Biochemist: The target is a DUF115 domain-containing protein from the TACK group of archaea, and the binder is an antibody Fv.

Target sequence: MAQALVEEYRFGRIVIEGKAYERDVIVTPSGVLSPWWRKEGHLLTLEDLEEAAEAQVDCVVIGTGYSGMMEVLDDVVERFRKKGVKVYIADTRKAVEIYNQLVQKGAKVLAAFHLTC

Starting antibody: VH: QVQLVQSGAEVKKPGASVKVSCKASGYTFTDRLINWMRQAPGQGLEWMGWIAPSDGDTKYADKFQGRVTFTLDTSISTAYMELSRLRSDDTAVYYCARPHEIAQLFAYWGQGTLVTVSS VL: DVVMTQSPLSLPVTLGQPASISCRSSQSLVDSNGNTNLHWYLQKPGQSPQLLIYKASNRASGVPDRFSGSGSGTDFTLKISRVEAEDVGVYYCMQNLQTPYTFGQGTKLEIK

In silico complex, binder last:
């Protein structure tokens, strides 16, 4: 079994490998990092991904919140593009779908999921 | 509850083709890949490949590349496997399977479809 | 391709006694992320395969605790602490580290 799938997501709650998380998460091929804190709650910066930025992945998936309210800075996208890593950005409901499809096809994925607004 | 229901047994002659259906229910069809396996009589299991209902992407095991085609009809939540230029050693039970909710494991299997290839 | 080799291929067991099935892979099944990509299936007579153990040692939902898996790298073992009549069938190890996903030859467990 490669990377874990998301079993369930709803506003403020995500279930991965049978464990519920009610704080934001970073998901890597090695496991789940939670709680995931950002310096500014509605903004994703490279600093907010520092612990995961060096992961050996094929893709990055960013869930911008249930309502898509989190802004993603251009330098986040550019950091991964320079490494040849494809970046997907969507509200978290859609991002979970994208994440699961990529993982099932055998991709190694770094995912950052904002669970609330 | 997740269910995969396959089409009935088939008898074919060498050189023909067979198309096996796998109708899914109990979940959103586009959420999970459909894998295909086969099992020759008295033999072990062999993975043939997968199809992604979300976008139609496929992966075929090299052994079957060029002879197998996976297709979909998403309007009826159904996946198909077609195997061409059949040989007697293609006689097997063919299974569709879906991954578990937690991981990429074949946890939900169809009941199997016996395909007999004989002259 | 990753070759999966099981032993024994036939395993007659007395009810209530332990059973042990071995699986060896032609290469390590630990991926670069530390996951062990070895799983066990049971195919009961006349049925489709069912998932029994995943990631070498984790029981799937509904699997009795008399089933346990162990091992890492290339050597893996499935154990049944006390065999029951319902345990009859063919046991397969399977790897999903890389495509093609491959299965062992199967171990047929029978009651003596």
């Amino acid at each position: 079994m490669a990377q874990a799938l998301v079993e369930e997501y709803r506003f403020g709650r995500i279930v991965i490998e049978g464990k519920a998380y009610e704080r934001d998460v970073i998901v890597t091929p090695s496991g789940v990092l939670s709680p995931w804190w950002r310096k500014e709650g509605h903004l994703l910066t490279l600093e907010d991904l520092e612990e995961a930025a060096e992961a050996q992945v094929d893709c990055v998936v960013i869930g911008t919140g249930y309502s898509g309210m989190m802004e993603v800075l251009d330098d986040v996208v550019e950091r991964f593009r320079k490494k040849g890593v494809k970046v997907y950005i969507a509200d978290t409901r859609k991002a979970v779908e994208i994440y699961n499809q990529l993982v099932q096809k055998g991709a190694k994925v770094l995912a950052a999921f904002h669970l609330t607004c | 509850q997740v269910q995969l229901v396959q089409s009935g047994a088939e008898v074919k002659k060498p050189g023909a083709s067979v198309k096996v259906s796998c109708k899914a229910s109990g979940y959103t069809f586009t959420d999970r890949l459909i894998n295909w396996m086969r099992q020759a009589p008295g033999q072990g299991l062999e993975w043939m490949g997968w199809i992604a209902p979300s976008d139609g992407d496929t992966k075929y095991a090299d052994k079957f590349q060029g002879r197998v085609t996976f297709t979909l009809d998403t309007s009826i939540s159904t996946a198909y496997m077609e195997l061409s230029r059949l040989r007697s050693d293609d006689t097997a039970v063919y299974y569709c399977a879906r991954p578990h909710e937690i991981a990429q494991l074949f946890a939900y299997w169809g009941q199997g479809t016996l395909v007999t290839v004989s002259s | 391709d990753v070759v999966m080799t099981q032993s024994p291929l036939s395993l007659p067991v007395t009810l209530g006694q332990p059973a042990s099935i071995s699986c060896r892979s032609s290469q390590s099944l630990v991926d670069s992320n530390g996951n062990t990509n070895l799983h066990w299936y049971l195919q009961k007579p006349g049925q489709s395969p069912q998932l029994l153990i995943y990631k070498a040692s984790n029981r799937a939902s509904g699997v009795p605790d008399r089933f346990s898996g162990s091992g890492s790298g290339t050597d893996f073992t499935l154990k049944i602490s006390r065999v029951e009549a319902e345990d009859v069938g063919v046991y397969y190890c399977m790897q999903n580290l890389q495509t093609p996903y491959t299965f062992g030859q199967g171990t047929k467990l029978e009651i003596k």

Where does the antibody sit?

Structural biologist: It covers the target's N-terminal segment, nearby loops and the end of a helix carrying Gln101, Val103, Gln104 and Lys105. Numbering runs sequentially along each chain, not by an antibody scheme. All the structures and binding effects here are computed, not measured.

Biochemist: What does heavy-chain R32Y do?

Structural biologist: The modelled interface improves, making this the running best. In CDR-H1, both arginine and tyrosine rest against target Leu5, but an aromatic ring probably suits that nonpolar neighbor better. The backbone hydrogen bond with Leu5 also shifts from heavy-chain Ile102 to Glu101, and light-chain Asn96 gains one with target Met1.

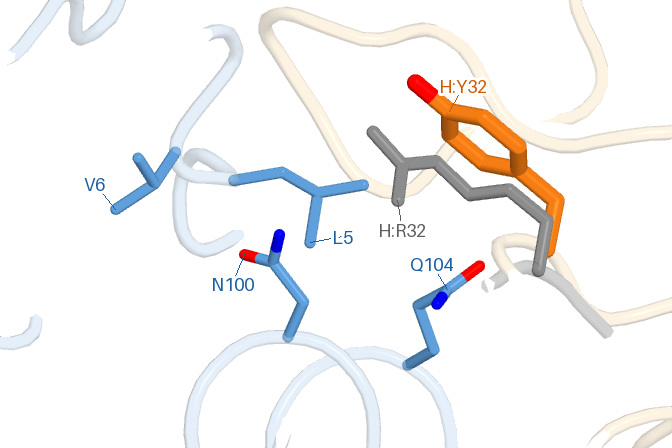
Heavy-chain R32Y, with the old side chain gray, the new one orange, and target Leu5, Val6, Asn100 and Gln104 blue. Throughout, dashed lines are the polar contacts of just the one model drawn; the text goes by what most predictions agree on, which may be fewer bonds.

Biochemist: And heavy-chain E101H?

Structural biologist: Computed binding goes up, and the replacement is kept. This CDR-H3 glutamate lies against target Glu7, acid beside acid. Histidine retains the backbone bond to target Leu5, hydrogen-bonds to Glu7 and reaches Glu17, plausibly turning repulsion into attraction. Heavy-chain Ala103 also settles against target Leu5.

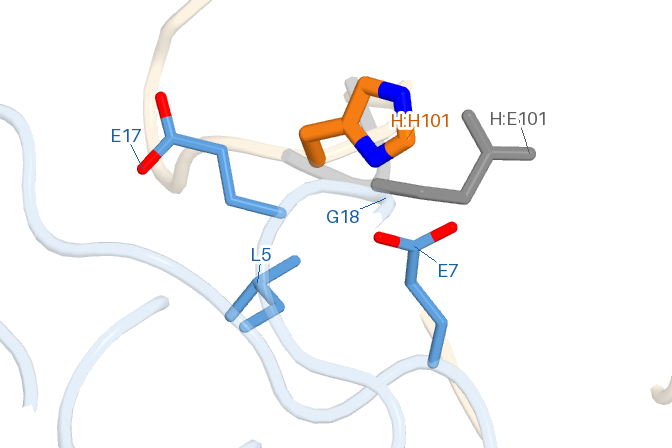
Heavy-chain E101H beside target Leu5, Glu7, Glu17 and Gly18.

Biochemist: How does heavy-chain S54Y/D55Q/A103V fare?

Structural biologist: It is strongly disfavored by the calculation. In the running best, heavy-chain Ser54 hydrogen-bonds to target Gln101, Asp55 forms a salt bridge with target Lys105, and Ala103 nestles among target Leu5, Val103 and Gln104. The variant cannot be placed reliably, so its contacts cannot apportion the blame.

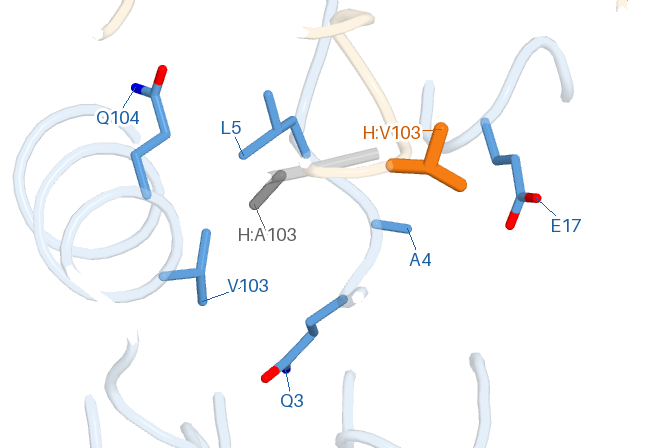
Heavy-chain A103V, with the variant overlaid on the earlier pose, near target Gln3, Leu5, Val103 and Gln104.

Biochemist: What about heavy-chain A103V alone?

Structural biologist: Predicted binding is far weaker. Alanine pairs its backbone with target Gln3 while its methyl group fits between Leu5 and the helix. Valine holds no consistent contact, and heavy-chain His101 loses its hydrogen bond to target Glu7. The space seems too small for a branched side chain.

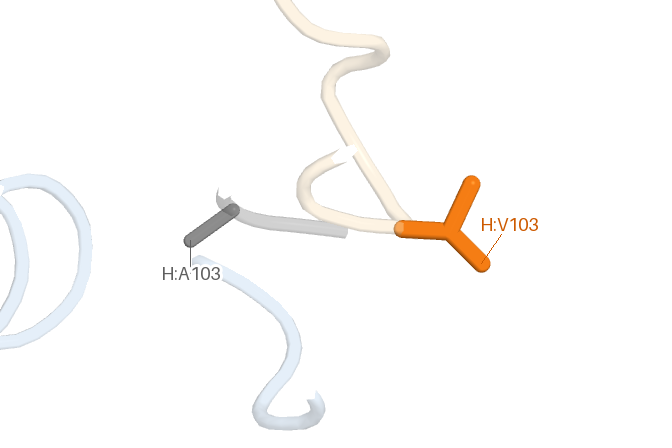
Heavy-chain A103V, with the old binder overlaid on the new pose and no target residues drawn.

Biochemist: What happens with light-chain N33D?

Structural biologist: Computed binding is about level, so asparagine stays. Both residues touch target Pro29 from CDR-L1. Aspartate trades hydrogen bonds with target Ser30 and Gln56 for a salt bridge to Lys108, and light-chain Lys55 gains one with target Glu17. The gains and losses may cancel.

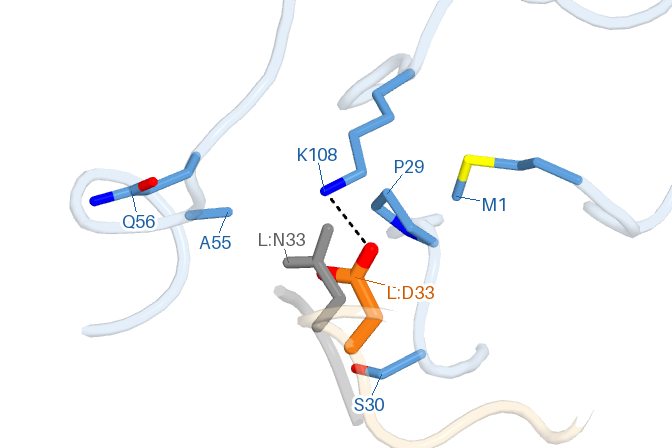
Light-chain N33D among target Pro29, Ser30, Gln56 and Lys108.

Biochemist: And heavy-chain I102V?

Structural biologist: The calculation has no clear preference, and isoleucine remains. Valine, one carbon smaller, loses target Ala4 but still meets Ala2 and Glu17, suggesting that the extra reach matters little.

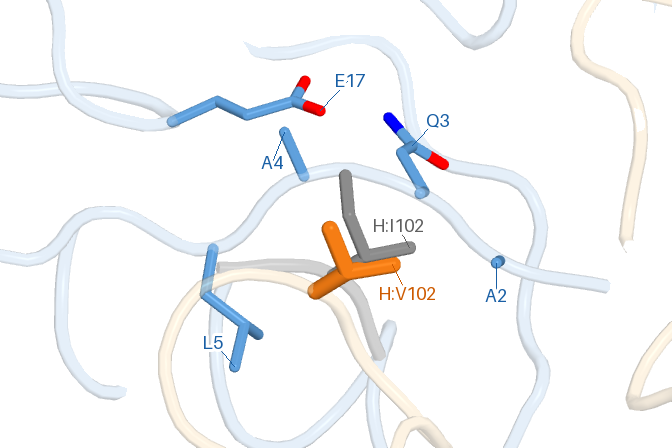
Heavy-chain I102V with target Ala2, Ala4 and Glu17.

Biochemist: How about heavy-chain L33S/A103M with light-chain L97Y?

Structural biologist: That variant badly underperforms in silico. Beforehand, heavy-chain Leu33 lies against target Gln104 and Lys105, heavy-chain Ala103 occupies its niche, and light-chain Leu97 only grazes target Met1. No trustworthy arrangement emerges afterward, so the three effects cannot be separated here.

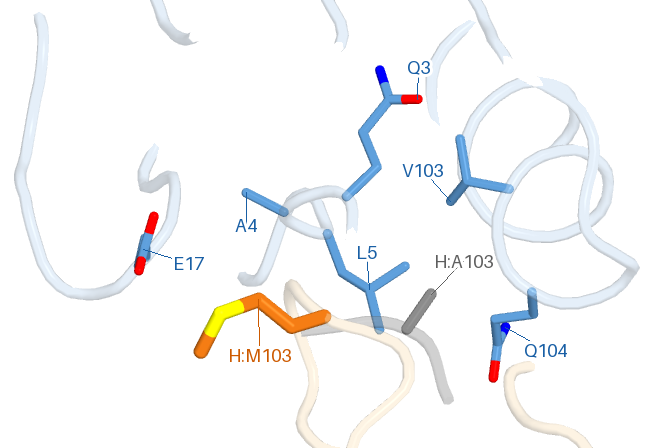
Heavy-chain A103M, with the variant superimposed on the earlier pose, near target Gln3, Leu5, Val103 and Gln104.

Biochemist: What does heavy-chain A103M do by itself?

Structural biologist: The modelled interface deteriorates sharply. Methionine keeps none of alanine's contacts, and heavy-chain His101 loses its bonds to target Leu5 and Glu7 as the loop's contacts rearrange. Since a flexible side chain fares as poorly as a branched one, size is the likely problem. This replacement could account for the preceding result, though it does not clear the other two.

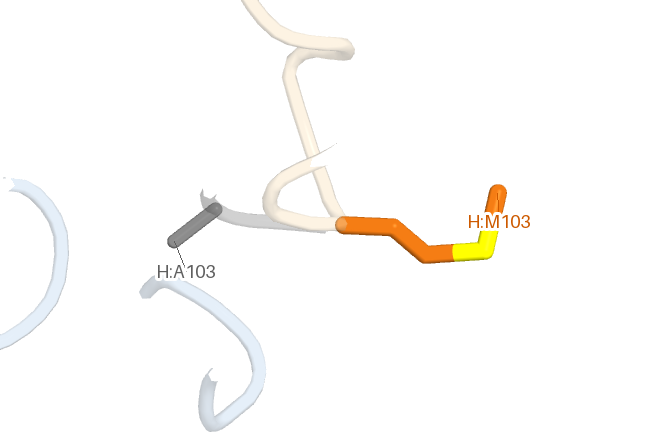
Heavy-chain A103M, with the old binder superimposed on the new pose and no target residues drawn.

Biochemist: And heavy-chain L33D?

Structural biologist: Computed binding goes down steeply. Leucine hydrogen-bonds through its backbone to target Gln104 and covers both that residue and Lys105. The aspartate variant has no dependable placement. My inference is that this spot needs nonpolar cover, and that burying a charge is costly even beside a lysine.

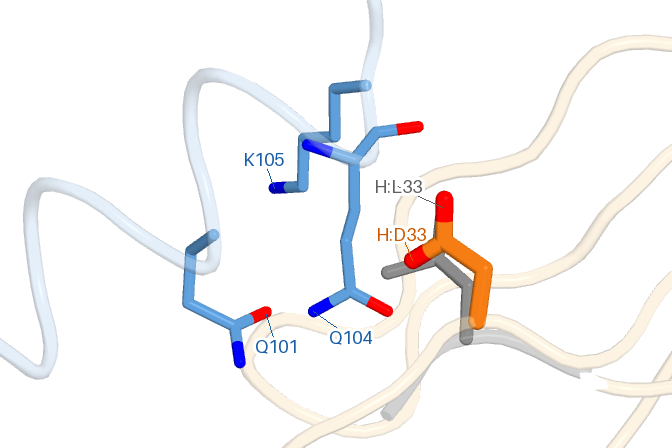
Heavy-chain L33D, overlaid on the earlier pose, with target Gln101, Gln104 and Lys105.

Biochemist: What comes of heavy-chain Q104F?

Structural biologist: It is heavily disfavored by the calculation. The antibody's glutamine hydrogen-bonds to the backbone of target Val103 and Gln104. Phenylalanine leans on target Gln104 but cannot make those bonds, and contacts with target Ala2, Glu17 and Lys105 are lost elsewhere. The ring may be too bulky for the helix end.

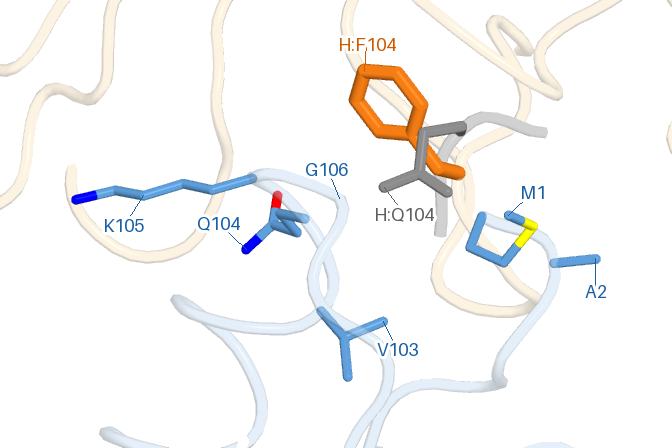
Heavy-chain Q104F beside target Met1, Val103, Gln104 and Lys105.

Biochemist: What about heavy-chain H100R/Q104T with light-chain N37S?

Structural biologist: Predicted binding is stronger, and all three enter the running best. Heavy-chain Arg100, like the histidine, only skims target Leu5 and Glu7. Heavy-chain Thr104 gives up glutamine's bonds to the helix, bonds instead to the backbone of target Met1, and rests on target Gln104. Light-chain Ser37 loses asparagine's bond to target Ala2 and makes little contact. Elsewhere, heavy-chain Pro99 meets target Gln104, and light-chain Asn33 fits against target Gln56. The smaller side chains may allow closer seating, but no single replacement can take the credit.

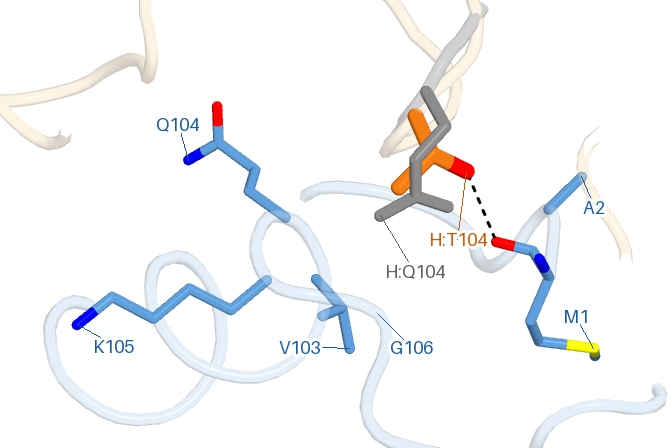
Heavy-chain Q104T beside target Met1, Ala2, Val103 and Gln104.

Biochemist: How does light-chain L97Y fare alone?

Structural biologist: It performs about equally in silico and is not carried forward. Tyrosine in CDR-L3 makes fuller contact with target Met1 than leucine does, but light-chain Ser32 loses its hydrogen bond to target Lys108, perhaps offsetting the gain.

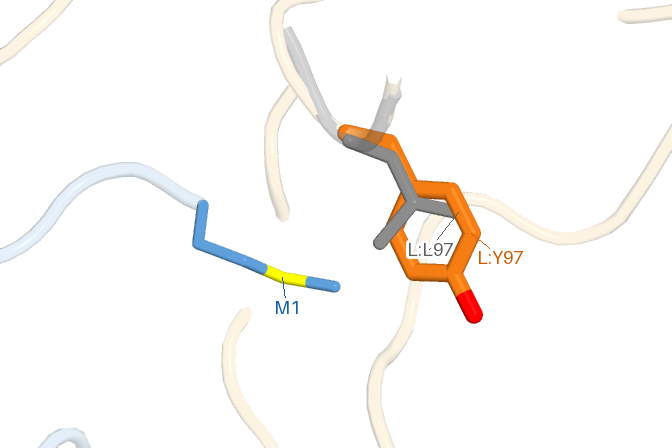
Light-chain L97Y next to target Met1.

Biochemist: And light-chain S37R?

Structural biologist: Computed binding goes down, so serine stays. Arginine presses against target Met1 and Ala2, which serine hardly reaches, and bonds to the Ala2 backbone. Meanwhile, light-chain Asn33 loses its packing against target Gln56. The contacts do not readily explain the decline, though confining a large charged group may be costly.

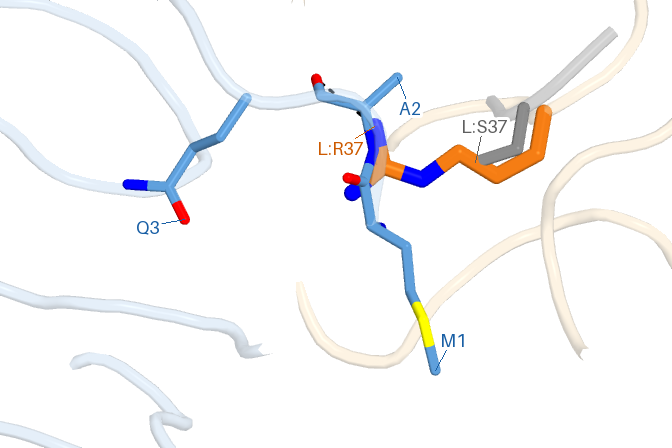
Light-chain S37R with target Met1, Ala2 and Gln3.

Biochemist: What does heavy-chain Y32H/L33I/A103S give?

Structural biologist: It underperforms the running best in silico. Histidine exchanges tyrosine's contact with target Leu5 for a hydrogen bond to target Gln104, while isoleucine preserves leucine's contacts. Serine keeps alanine's and adds bonds to the backbone of target Met1, Gln3 and Val103. Light-chain Lys55 loses touch with target Ala2. Lost packing or a buried hydroxyl might outweigh the new bonds, but none of these replacements is isolated.

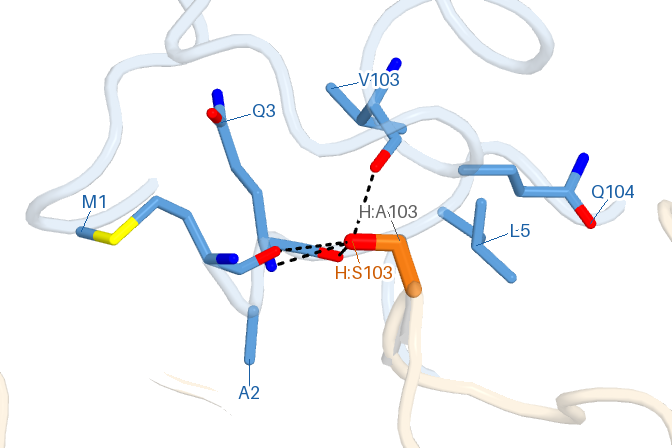
Heavy-chain A103S among target Met1, Gln3, Leu5, Val103 and Gln104.

Biochemist: And heavy-chain T104V?

Structural biologist: Predicted binding is essentially unchanged, and threonine is retained. Valine has a similar shape and still touches target Gln104, but lacks the bond to target Met1. Compact shape therefore seems to matter more than the hydroxyl.

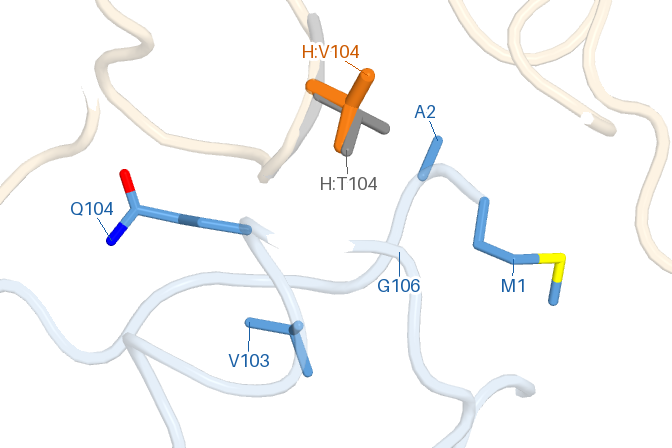
Heavy-chain T104V near target Met1, Val103 and Gln104.

Biochemist: Which design ranks highest overall?

Structural biologist: The one combining heavy-chain R32Y/H100R/E101H/Q104T with light-chain N37S. It far outperforms the start in silico, and its interface is confidently predicted.

Its sequence is: VH: QVQLVQSGAEVKKPGASVKVSCKASGYTFTDYLINWMRQAPGQGLEWMGWIAPSDGDTKYADKFQGRVTFTLDTSISTAYMELSRLRSDDTAVYYCARPRHIATLFAYWGQGTLVTVSS VL: DVVMTQSPLSLPVTLGQPASISCRSSQSLVDSNGNTSLHWYLQKPGQSPQLLIYKASNRASGVPDRFSGSGSGTDFTLKISRVEAEDVGVYYCMQNLQTPYTFGQGTKLEIK

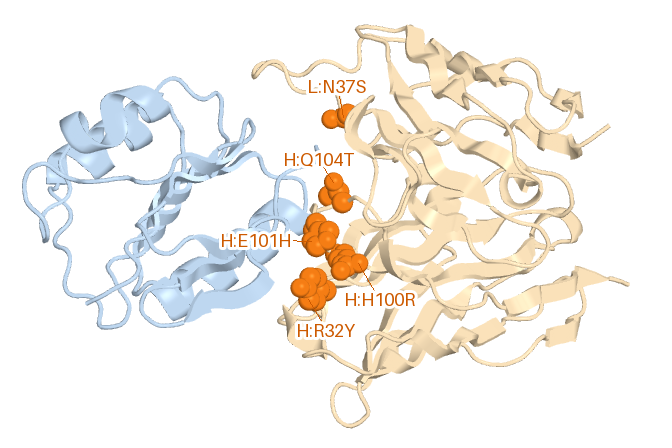
The whole final complex, with the target pale blue, the binder pale orange and side chains that differ from the start as orange spheres.

Biochemist: So what does this target want from a binder?

Structural biologist: The predictions favor a CDR-H3 that pairs backbone to backbone with target Gln3 and Leu5. On the heavy chain, they prefer histidine to glutamate at 101, facing target Glu7 and Glu17, along with isoleucine or valine at 102, alanine at 103, and compact threonine or valine at 104.

Around that core, they favor heavy-chain Tyr32 on target Leu5 and nonpolar heavy-chain Leu33 against the helix. The top model also keeps heavy-chain Ser54 on target Gln101 and heavy-chain Asp55 and Asp57 around target Lys105, although their individual worth is untested. Light-chain positions 33 and 97 appear more tolerant.

The calculations argue against valine or methionine at heavy-chain 103, aspartate at heavy-chain 33, phenylalanine at heavy-chain 104 and arginine at light-chain 37. At this site, a side chain that fits seems to count for more than extra hydrogen bonds.